An asparagine on a helix of the large ribosomal subunit protein bL17 from Aliarcobacter butzleri sat among all the light-chain binding loops of the starting antibody Fv. Beside that helix lay two loops of the target, held mainly by the heavy chain. Every structure and binding effect described here was computed by a model that predicts and scores interfaces, and none was measured.

Target sequence: MRHKHGYRKLSRTSSHRKALLKNLAIAIIEREKIETTVPKAKELKRYIERLVTVARNADFNTHRQVFAALQSKEATKKLINEIAPKYEGRNGGYTSIVKTRIRKGDATPMAFISFI

Starting Fv: VH: DVQLQESGPSLVKPSQTLSLTCSVTGDSMSNFQLSWIRKFPGNRLEYMGYVNLNGNAIYNPSLKSRISITRDTSKNQYYLDLNSVTTEDTATYYCANRYLTYWGQGTLVTVSA VL: DIVLTQSPATLSVTPGNSVSLSCRASQSVGKVLHWYQQKSHESPRLLIKYASELASGIPSRFRGRGRGTRFRLSINSVETEDFGMYFCQQYDGFNTTFGGGTKLEIK

The two are predicted to dock like this:
Amino acid sequence: MRHKHGYRKLSRTSSHRKALLKNLAIAIIEREKIETTVPKAKELKRYIERLVTVARNADFNTHRQVFAALQSKEATKKLINEIAPKYEGRNGGYTSIVKTRIRKGDATPMAFISFI
Amino acid sequence: DVQLQESGPSLVKPSQTLSLTCSVTGDSMSNFQLSWIRKFPGNRLEYMGYVNLNGNAIYNPSLKSRISITRDTSKNQYYLDLNSVTTEDTATYYCANRYLTYWGQGTLVTVSA
Amino acid sequence: DIVLTQSPATLSVTPGNSVSLSCRASQSVGKVLHWYQQKSHESPRLLIKYASELASGIPSRFRGRGRGTRFRLSINSVETEDFGMYFCQQYDGFNTTFGGGTKLEIK
């Protein structure tokens, strides 16, 4: 019972996580370096590096694909036209995670994630 | 450093196909997107198109029916074919990366009977 | 479709004087506007990237500014080696275009 309810809430949690990942992706695109929890940084790394790969492989659909993910015109343009071009000739590894501190309130490990 | 070198014939007859090769060498020998650009007499630059990382080509609409850009990733070579040329296709042809930070030296192609 | 309009078409200058070249975009390109120099019988050389970033090996007398639709390239104290063609260029995803060029020539 609890296990099955957990799966349903995980589906809602999945929608929450997509919105959180979108917001974190916009933030790292805008600031190019952000601090967040280690688990969020690892999840963001996979997400943003996939978007960089899409943005590097420009074609007629690239702007639409990235915009569908980010739902931000400014972030989409910056990723495609400013961030992704830096990684020409490079396949993956566009970000780094550096652990920083333990957050006092809940002892959560924190990290910087940044574009390399 | 990345080095780009154009090669091919310097003279092509009208109605034939202009075919050029771009060889890419240097420290970064990985795949990247490659562009073709030409410079007409009179110093006008025209972006012709590029081939992306998946091998899909994106063309200038003015050339769309006559142009083909392809690649062989195992040789790090990229190819331009321009069909049905006229004297108006006389230009210096350059290859460059997608973001135009690395350019070949260019090759003059004259279209003349 | 983004059109880049450069002005003037020709700019005559005495070495030692300063000049400013204009590039106007038909719609906003943000900061994604680059400047190239091309001398006779040479390939284009990148001077300025992203409106204002000096490319590697380019003398500091070259300066770029602008954002959106209006951009300028300034050359402080023009040297004889600076004469030639200057092009602005932009890209937006798959769309790449050049301006028509400005010829910088000796007065």
């Amino acid at each position: 019972m609890r296990h099955k309810h957990g799966y349903r809430k995980l589906s809602r949690t999945s929608s929450h996580r997509k919105a959180l990942l979108k917001n974190l992706a916009i933030a790292i695109i805008e600031r190019e370096k952000i601090e967040t929890t280690v688990p969020k940084a690892k999840e963001l790394k996979r997400y943003i590096e996939r978007l960089v790969t899409v943005a590097r492989n420009a074609d007629f659909n690239t702007h639409r694909q990235v915009f569908a993910a980010l739902q931000s015109k400014e972030a989409t343009k910056k990723l495609i036209n400013e961030i992704a071009p830096k990684y020409e000739g490079r396949n993956g590894g566009y970000t780094s995670i550096v652990k920083t501190r333990i957050r006092k309130g809940d002892a959560t490990p924190m990290a910087f994630i940044s574009f390399i | 450093d990345v080095q780009l070198q154009e090669s091919g014939p310097s003279l092509v007859k009208p109605s034939q196909t202009l075919s050029l090769t771009c060889s890419v060498t240097g420290d970064s020998m990985s795949n990247f997107q490659l562009s073709w650009i030409r410079k007409f007499p009179g110093n006008r630059l025209e972006y012709m198109g590029y081939v992306n990382l998946n091998g899909n080509a994106i063309y200038n609409p003015s050339l769309k029916s006559r142009i083909s850009i392809t690649r062989d990733t195992s040789k790090n070579q990229y190819y331009l074919d321009l069909n049905s040329v006229t004297t108006e296709d006389t230009a210096t042809y350059y290859c460059a990366n997608r973001y135009l930070t690395y350019w070949g030296q260019g090759t003059l192609v004259t279209v003349s009977a | 479709d983004i059109v880049l309009t450069q002005s003037p078409a020709t700019l005559s200058v005495t070495p030692g004087n300063s000049v400013s070249l204009s590039c106007r975009a038909s719609q906003s390109v943000g900061k994604v506007l680059h400047w190239y120099q091309q001398k006779s019988h040479e390939s284009p050389r990148l001077l300025i990237k992203y409106a204002s970033e000096l490319a590697s090996g380019i003398p500091s007398r070259f300066r770029g500014r602008g954002r959106g639709t209006r951009f300028r390239l300034s050359i402080n104290s023009v040297e004889t080696e600076d004469f030639g063609m200057y092009f602005c260029q932009q890209y937006d995803g798959f769309n790449t275009t050049f301006g028509g060029g400005t010829k910088l020539e000796i007065k």

Numbering runs sequentially along each chain rather than by an antibody scheme. The asparagine was the target's Asn81, and the neighbouring stretches ran from Arg56 to Phe60 and from Glu88 to Asn91. Each step altered the baseline, meaning the best design up to that point, and was compared with it.

The first step changed heavy-chain Ser30 to Arg and heavy-chain Gln33 to Ala. The serine had no lasting target contact, while the glutamine hydrogen-bonded to the backbone of target Arg56. The variant scored level with the baseline and was not kept. Arg30 grazed target Gly89 and Ala33 grazed target Glu88. The glutamine's bond was gone, which suggested that it had contributed little.

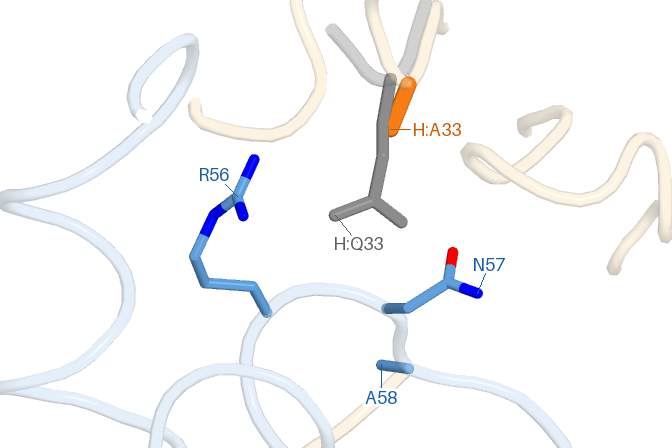
Heavy-chain Gln33 to Ala near target Arg56, Asn57 and Ala58, with the old side chain gray, the new one orange and the target's residues blue. Here and below, any dashes link polar atoms that lie close in one sampled model; the discussion ignores those that don't recur across predictions.

Next came heavy-chain Asn52 to Ser with light-chain Asp92 to Tyr. The old residues hydrogen-bonded to target Asn57 and Asn81, respectively. Predicted binding hardly moved, and the baseline stood. Ser52 bonded to target Asn57 and Asp59, while Tyr92 lay against target Lys77 and Asn81. Bonds formed elsewhere, but light-chain Tyr91 lost its own, so gains and losses may have cancelled.

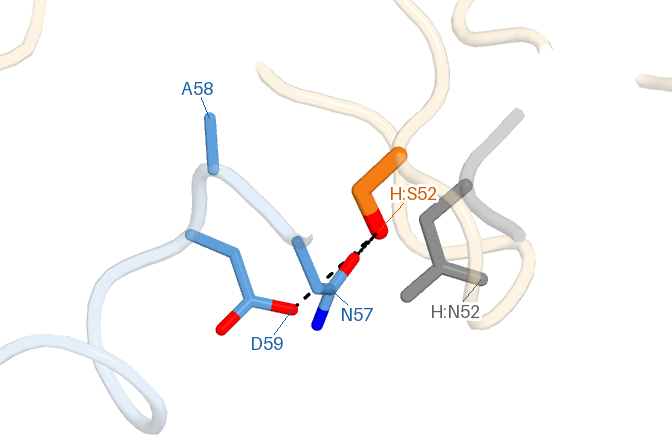
Heavy-chain Asn52 to Ser beside target Asn57, Ala58 and Asp59.

Light-chain Tyr50, in CDR-L2, hydrogen-bonded to the backbone of target Asn81 and rested against Glu82. Swapping it to Asn gave a poorer predicted binder, which was dropped. The asparagine still touched Glu82 but made no backbone bond, probably because it lacked the tyrosine's reach.

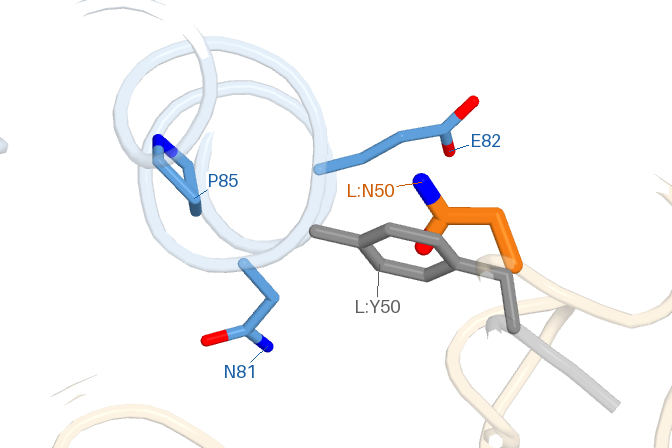
Light-chain Tyr50 to Asn near target Asn81, Glu82 and Pro85.

Heavy-chain Leu53 to Asn altered a CDR-H2 residue that leaned on target Arg56 and Asn57 and bonded to the latter through its backbone. By the model, binding was about as likely as before, so leucine stayed. The backbone bond survived, the side-chain packing disappeared, and heavy-chain Asn56 gained a bond to target Asp59. The leucine's packing was apparently replaceable.

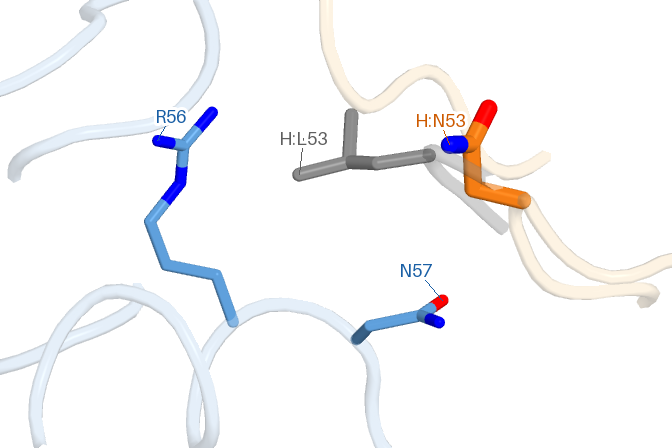
Heavy-chain Leu53 to Asn beside target Arg56 and Asn57.

In CDR-L3, light-chain Tyr91 to His replaced a ring that bonded to the backbone of target Asn81 and touched both Asn81 and Pro85. The modelled interaction got stronger, and this became the baseline. Histidine retained the Asn81 contacts but gave up Pro85, and the backbone of heavy-chain Arg98 gained a bond to target Glu88. The smaller ring may have let the neighbouring loops settle more comfortably.

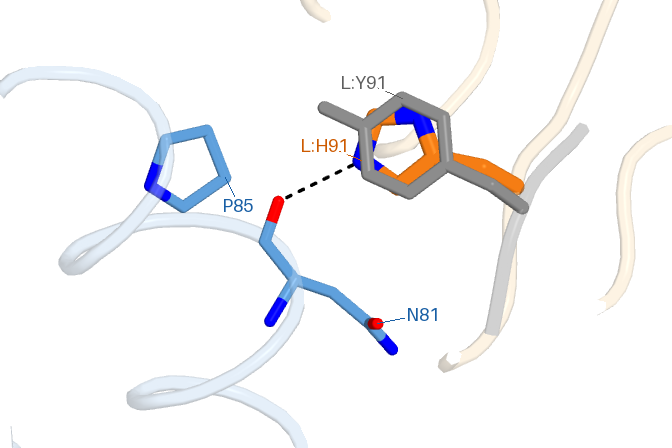
Light-chain Tyr91 to His with target Asn81 and Pro85.

The following step paired heavy-chain Gln33 to Asn with heavy-chain Leu34 to Trp, both in CDR-H1. The glutamine bonded to the backbone of target Arg56, and the leucine had no steady target contact. The pair was superior by the score and was carried forward. Asn33 kept the Arg56 bond and engaged target Glu88 through both backbone and side chain. Heavy-chain Asn31 now bonded to target Arg56 and Gly89, and heavy-chain Phe32 met Gly89. Trp34 made no lasting contact, though it might have reshaped the loop from behind; neither swap could be credited alone.

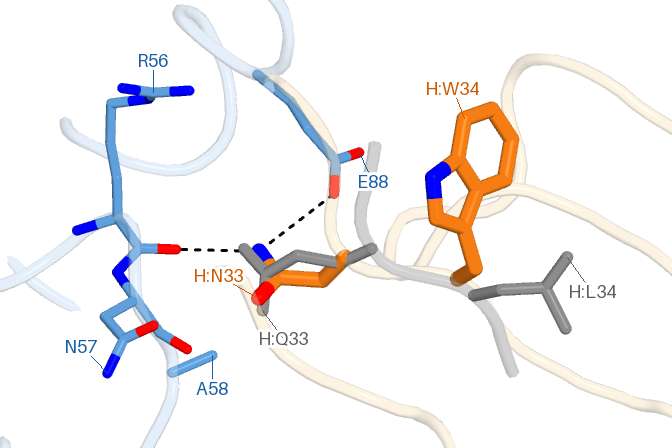
Heavy-chain Gln33 to Asn and Leu34 to Trp, with target Arg56, Asn57, Ala58 and Glu88.

Heavy-chain Asn54 to Thr was then combined with light-chain Tyr50 to Asn. The backbone of Asn54 bonded to target Asn57, while Tyr50 now bonded to the backbone of target Asn81 and Glu82 and touched Glu82 and Lys86. The score showed no real change, and neither swap was retained. Asn50 only brushed the target, but Thr54 bonded to Asn57, and heavy-chain Asn33 and Asn52 reached the backbone of target Ala58. Those gains may have offset the missing tyrosine.

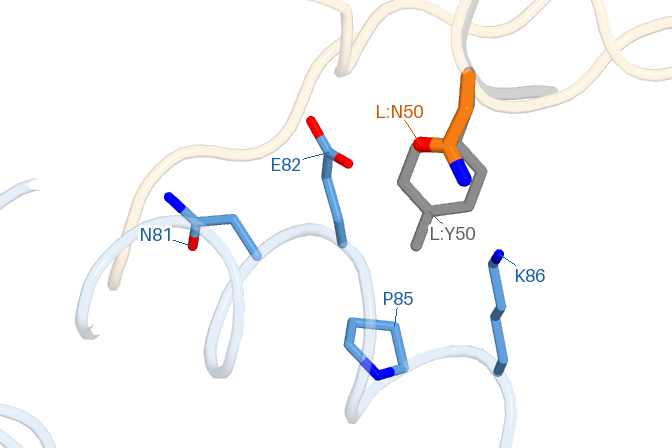
Light-chain Tyr50 to Asn near target Asn81, Glu82, Pro85 and Lys86.

Another step took heavy-chain Asn52 to Tyr and light-chain Asp92 to Ser. Asn52 touched target Asn57 and bonded to Asp59; Asp92 bonded to target Asn81. This design scored below the baseline and was discarded. Tyr52 made contacts from Asn57 to Asp59, but neighbouring heavy-chain residues lost theirs, and Ser92 scarcely reached Asn81. Crowding by the ring, the lost Asn81 bond, or both could have been responsible.

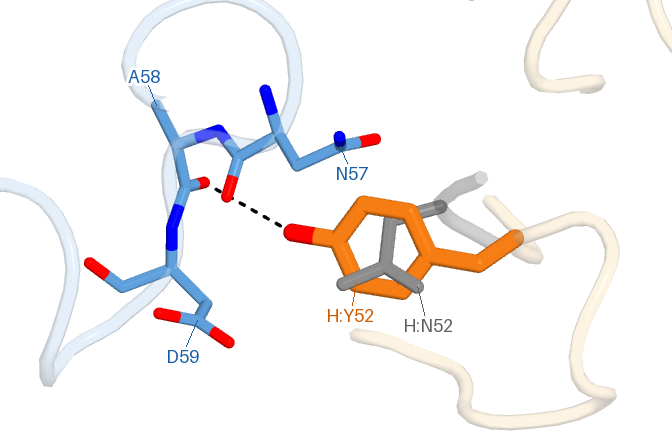
Heavy-chain Asn52 to Tyr beside target Asn57, Ala58 and Asp59.

Light-chain Gly93, whose backbone bonded to target Asn81, was swapped to Thr. The result was an equivalent predicted binder, and glycine remained. Threonine had no steady hold on the target, but light-chain Asp92 formed a salt bridge with target Lys77, and heavy-chain bonds to the target's Ala58 backbone appeared. One set of polar contacts seemed to substitute for another.

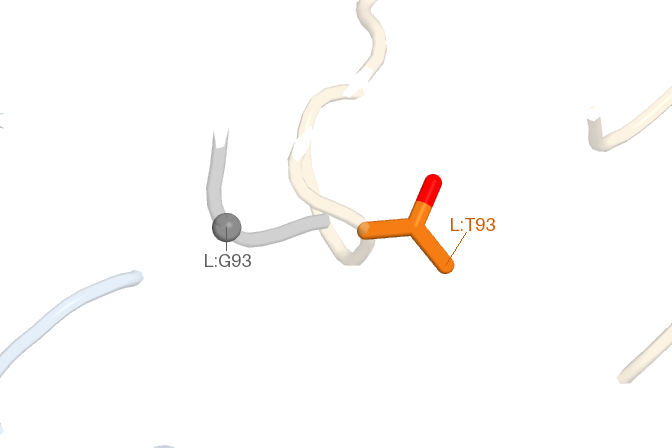
Light-chain Gly93 to Thr, with the old binder overlaid on the new pose and no target residue near enough to draw.

Heavy-chain Asn33 to Ser came with light-chain Glu53 to Lys. The asparagine bonded to target Arg56 and Glu88, whereas the glutamate only skimmed target Lys86. The modelled interaction was essentially unchanged, leaving the baseline in place. Ser33 kept just its backbone bond to Glu88, and Lys53 had no lasting contact. The asparagine's side-chain bonds therefore looked dispensable, at least in this combination.

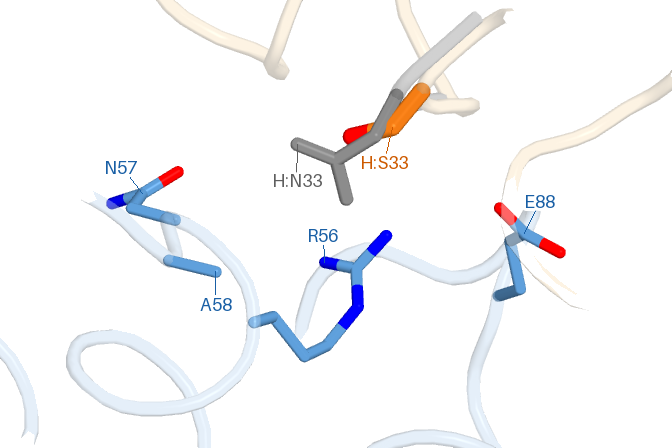
Heavy-chain Asn33 to Ser with target Arg56, Asn57, Ala58 and Glu88.

Two aromatic residues were exchanged next, heavy-chain Tyr50 to Val and light-chain Phe94 to Ile. The tyrosine touched target Ala58 and bonded to its backbone, and the phenylalanine lay against target Phe60. This was a better predicted binder and became the baseline. Val50 still touched Ala58, Ile94 spanned Ala58 to Phe60, and heavy-chain Asn33 and Asn52 took over bonding to the Ala58 backbone. Less bulk plausibly let this target loop sit closer, although the swaps were not tested singly.

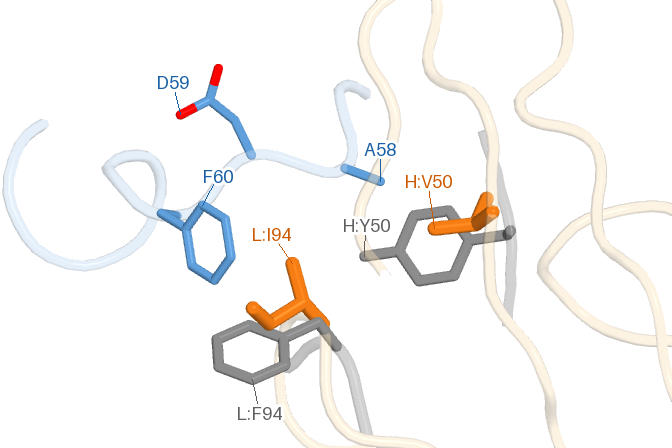
Light-chain Phe94 to Ile and heavy-chain Tyr50 to Val around target Ala58, Asp59 and Phe60.

Heavy-chain Asn31 to Gln lengthened a residue that touched target Gly89 and used its backbone to bond to Arg56 and Gly89. It scored about the same and was not adopted. Glutamine preserved those contacts, added a side-chain bond to Arg56 and reached target Asn91. Such additions may have been worth little because polar groups also bond well to water.

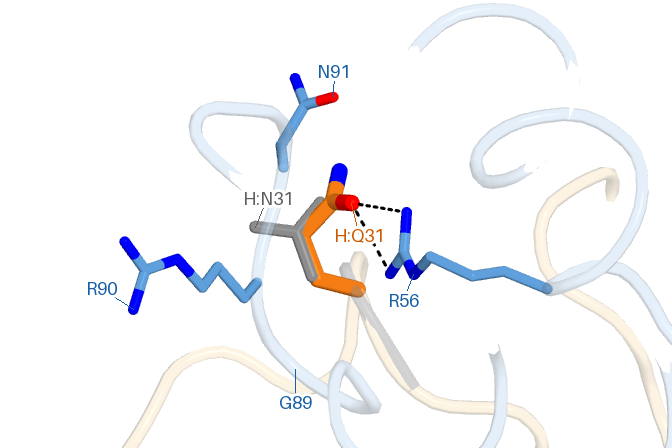
Heavy-chain Asn31 to Gln among target Arg56, Gly89, Arg90 and Asn91.

Heavy-chain Arg98 to Tyr, in CDR-H3, was tried with light-chain His91 to Val. The arginine bonded to the backbone of target Arg56 and lay against Ala58; the histidine held target Asn81. The model judged the variant no more or less likely to bind, and the baseline was unchanged. Tyr98 kept the Ala58 contact, while Val91 made only glancing contact with Asn81. Neither lost hydrogen bond appeared essential, and the ring may have filled the arginine's space.

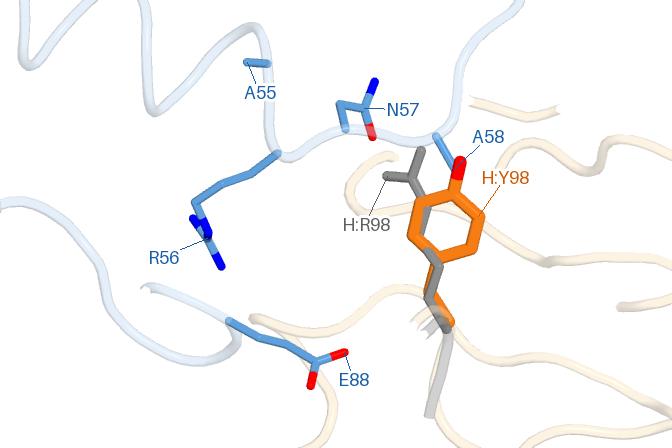
Heavy-chain Arg98 to Tyr near target Arg56, Ala58 and Glu88.

A further step made heavy-chain Asn54 to Gly and light-chain Ile94 to Phe. The asparagine by now only grazed target Asn57, while the isoleucine covered target Ala58 to Phe60. Predicted binding held steady, and neither swap was kept. Gly54 likewise grazed Asn57, and Phe94 covered the same stretch as isoleucine, although heavy-chain Arg98 lost its contacts. Either hydrophobic residue seemed to serve at light-chain 94, hinting that heavy-chain Val50 had mattered more in the earlier pair.

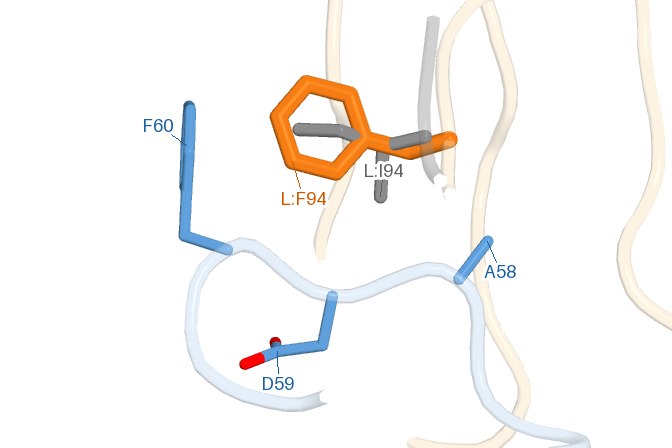
Light-chain Ile94 to Phe beside target Ala58, Asp59 and Phe60.

Heavy-chain Val50 to Met and light-chain Ile94 to Glu changed two residues that both touched target Ala58, the isoleucine also meeting Asp59 and Phe60. The modelled interaction got weaker, and the pair was rejected. Met50 still reached Ala58, but Glu94 had no stable contact, and light-chain Gly93 lost its bond to target Asn81. A carboxylate probably suited neither the nonpolar surface nor the acidic Asp59, though methionine may have shared the blame.

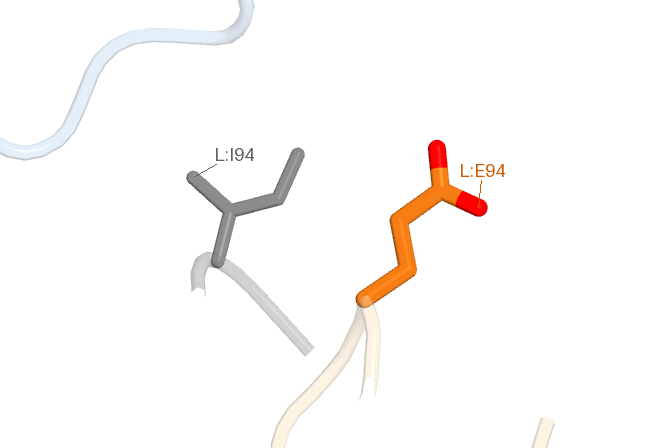
Light-chain Ile94 to Glu, with the old binder superimposed on the new pose and no target residue close enough to show.

Heavy-chain Asn52 to Asp accompanied light-chain Tyr50 to Asn. Asn52 touched target Asn57 and Ala58 and bonded to the Ala58 backbone; Tyr50 held target Asn81 and Glu82. The variant was inferior by the score and was set aside. Asp52 bonded to Asn57 instead and brought its negative charge close to target Asp59, while Asn50 lost the Asn81 bond. Repulsion was plausible, but the light-chain swap had already been costly by itself.

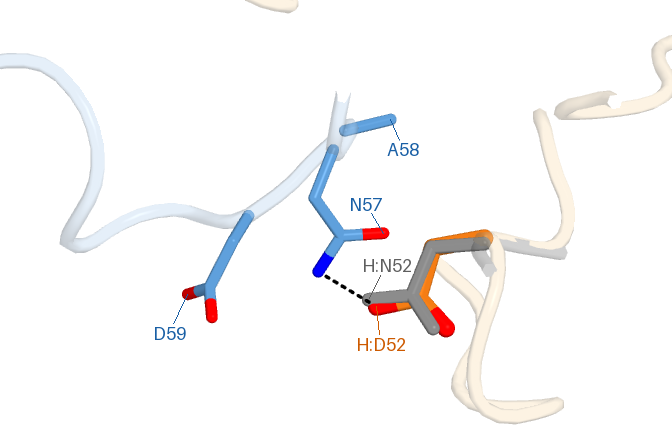
Heavy-chain Asn52 to Asp beside target Asn57, Ala58 and Asp59.

Heavy-chain Arg98 to Asn shortened the side chain that bonded to the backbone of target Arg56 and rested on Ala58. By the model, this design was far less likely to bind, and arginine stayed. The complex could not be placed reliably, so no contacts explained the drop. Since tyrosine had been tolerated here, size may have mattered more than positive charge.

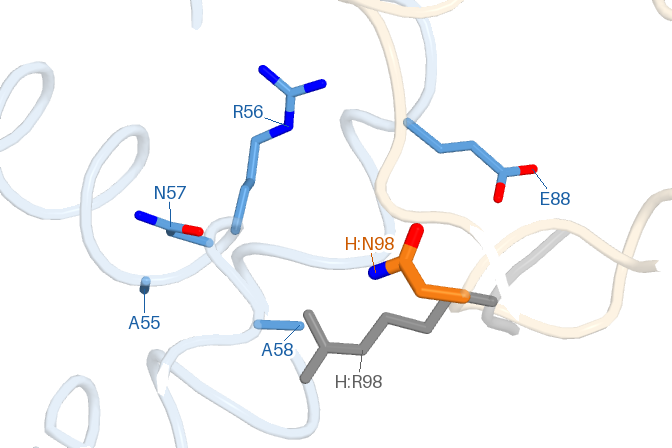
Heavy-chain Arg98 to Asn with target Arg56, Ala58 and Glu88.

Heavy-chain Asn31 to Gly was paired with heavy-chain Asn54 to Ser. Asn31 touched target Gly89 and made backbone bonds to Arg56 and Gly89, and Asn54 lightly brushed target Asn57. The variant scored on a par with the baseline and did not replace it. Gly31 retained the backbone bonds, and Ser54 bonded to Asn57. Position 31 apparently worked through its main chain.

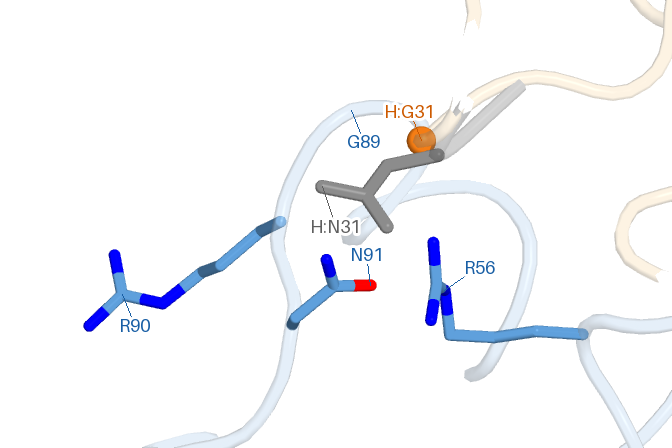
Heavy-chain Asn31 to Gly near target Arg56, Gly89, Arg90 and Asn91.

The best design overall carried heavy-chain Gln33 to Asn, Leu34 to Trp and Tyr50 to Val, with light-chain Tyr91 to His and Phe94 to Ile. It was a far better predicted binder than the starting Fv, and its interface was modelled with confidence.

Final Fv: VH: DVQLQESGPSLVKPSQTLSLTCSVTGDSMSNFNWSWIRKFPGNRLEYMGVVNLNGNAIYNPSLKSRISITRDTSKNQYYLDLNSVTTEDTATYYCANRYLTYWGQGTLVTVSA VL: DIVLTQSPATLSVTPGNSVSLSCRASQSVGKVLHWYQQKSHESPRLLIKYASELASGIPSRFRGRGRGTRFRLSINSVETEDFGMYFCQQHDGINTTFGGGTKLEIK

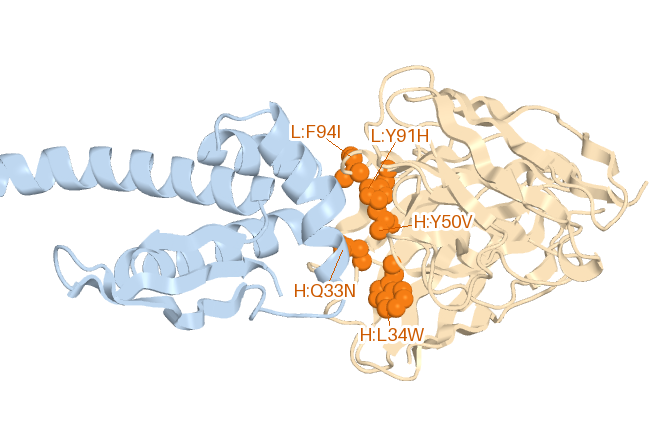
The whole final complex, with the target pale blue, the binder pale orange and the side chains that differ from the start as orange spheres.

At target Asn81, the predictions favored a light-chain cluster of hydrogen bonds, with tyrosine's reach at 50 and histidine over tyrosine at 91, supported by Asp92 and Gly93. Along target Arg56 to Phe60, they favored compact heavy-chain Val50, a small neutral polar residue at heavy-chain 52, a large side chain at heavy-chain 98, and hydrophobic Ile or Phe at light-chain 94. Target Glu88 and Gly89 were held by heavy-chain Asn97, Tyr99 and CDR-H1, where Asn33 with Trp34 was preferred as a pair. Heavy-chain 31, 53 and 54 tolerated varied side chains, and extra polar contacts did not reliably raise the score. The clearest swaps to avoid were asparagine at heavy-chain 98 and, less consistently, at light-chain 50. On the evidence of paired swaps only, the predictions also disfavored a bulky ring at heavy-chain 52 and acidic side chains facing target Asp59.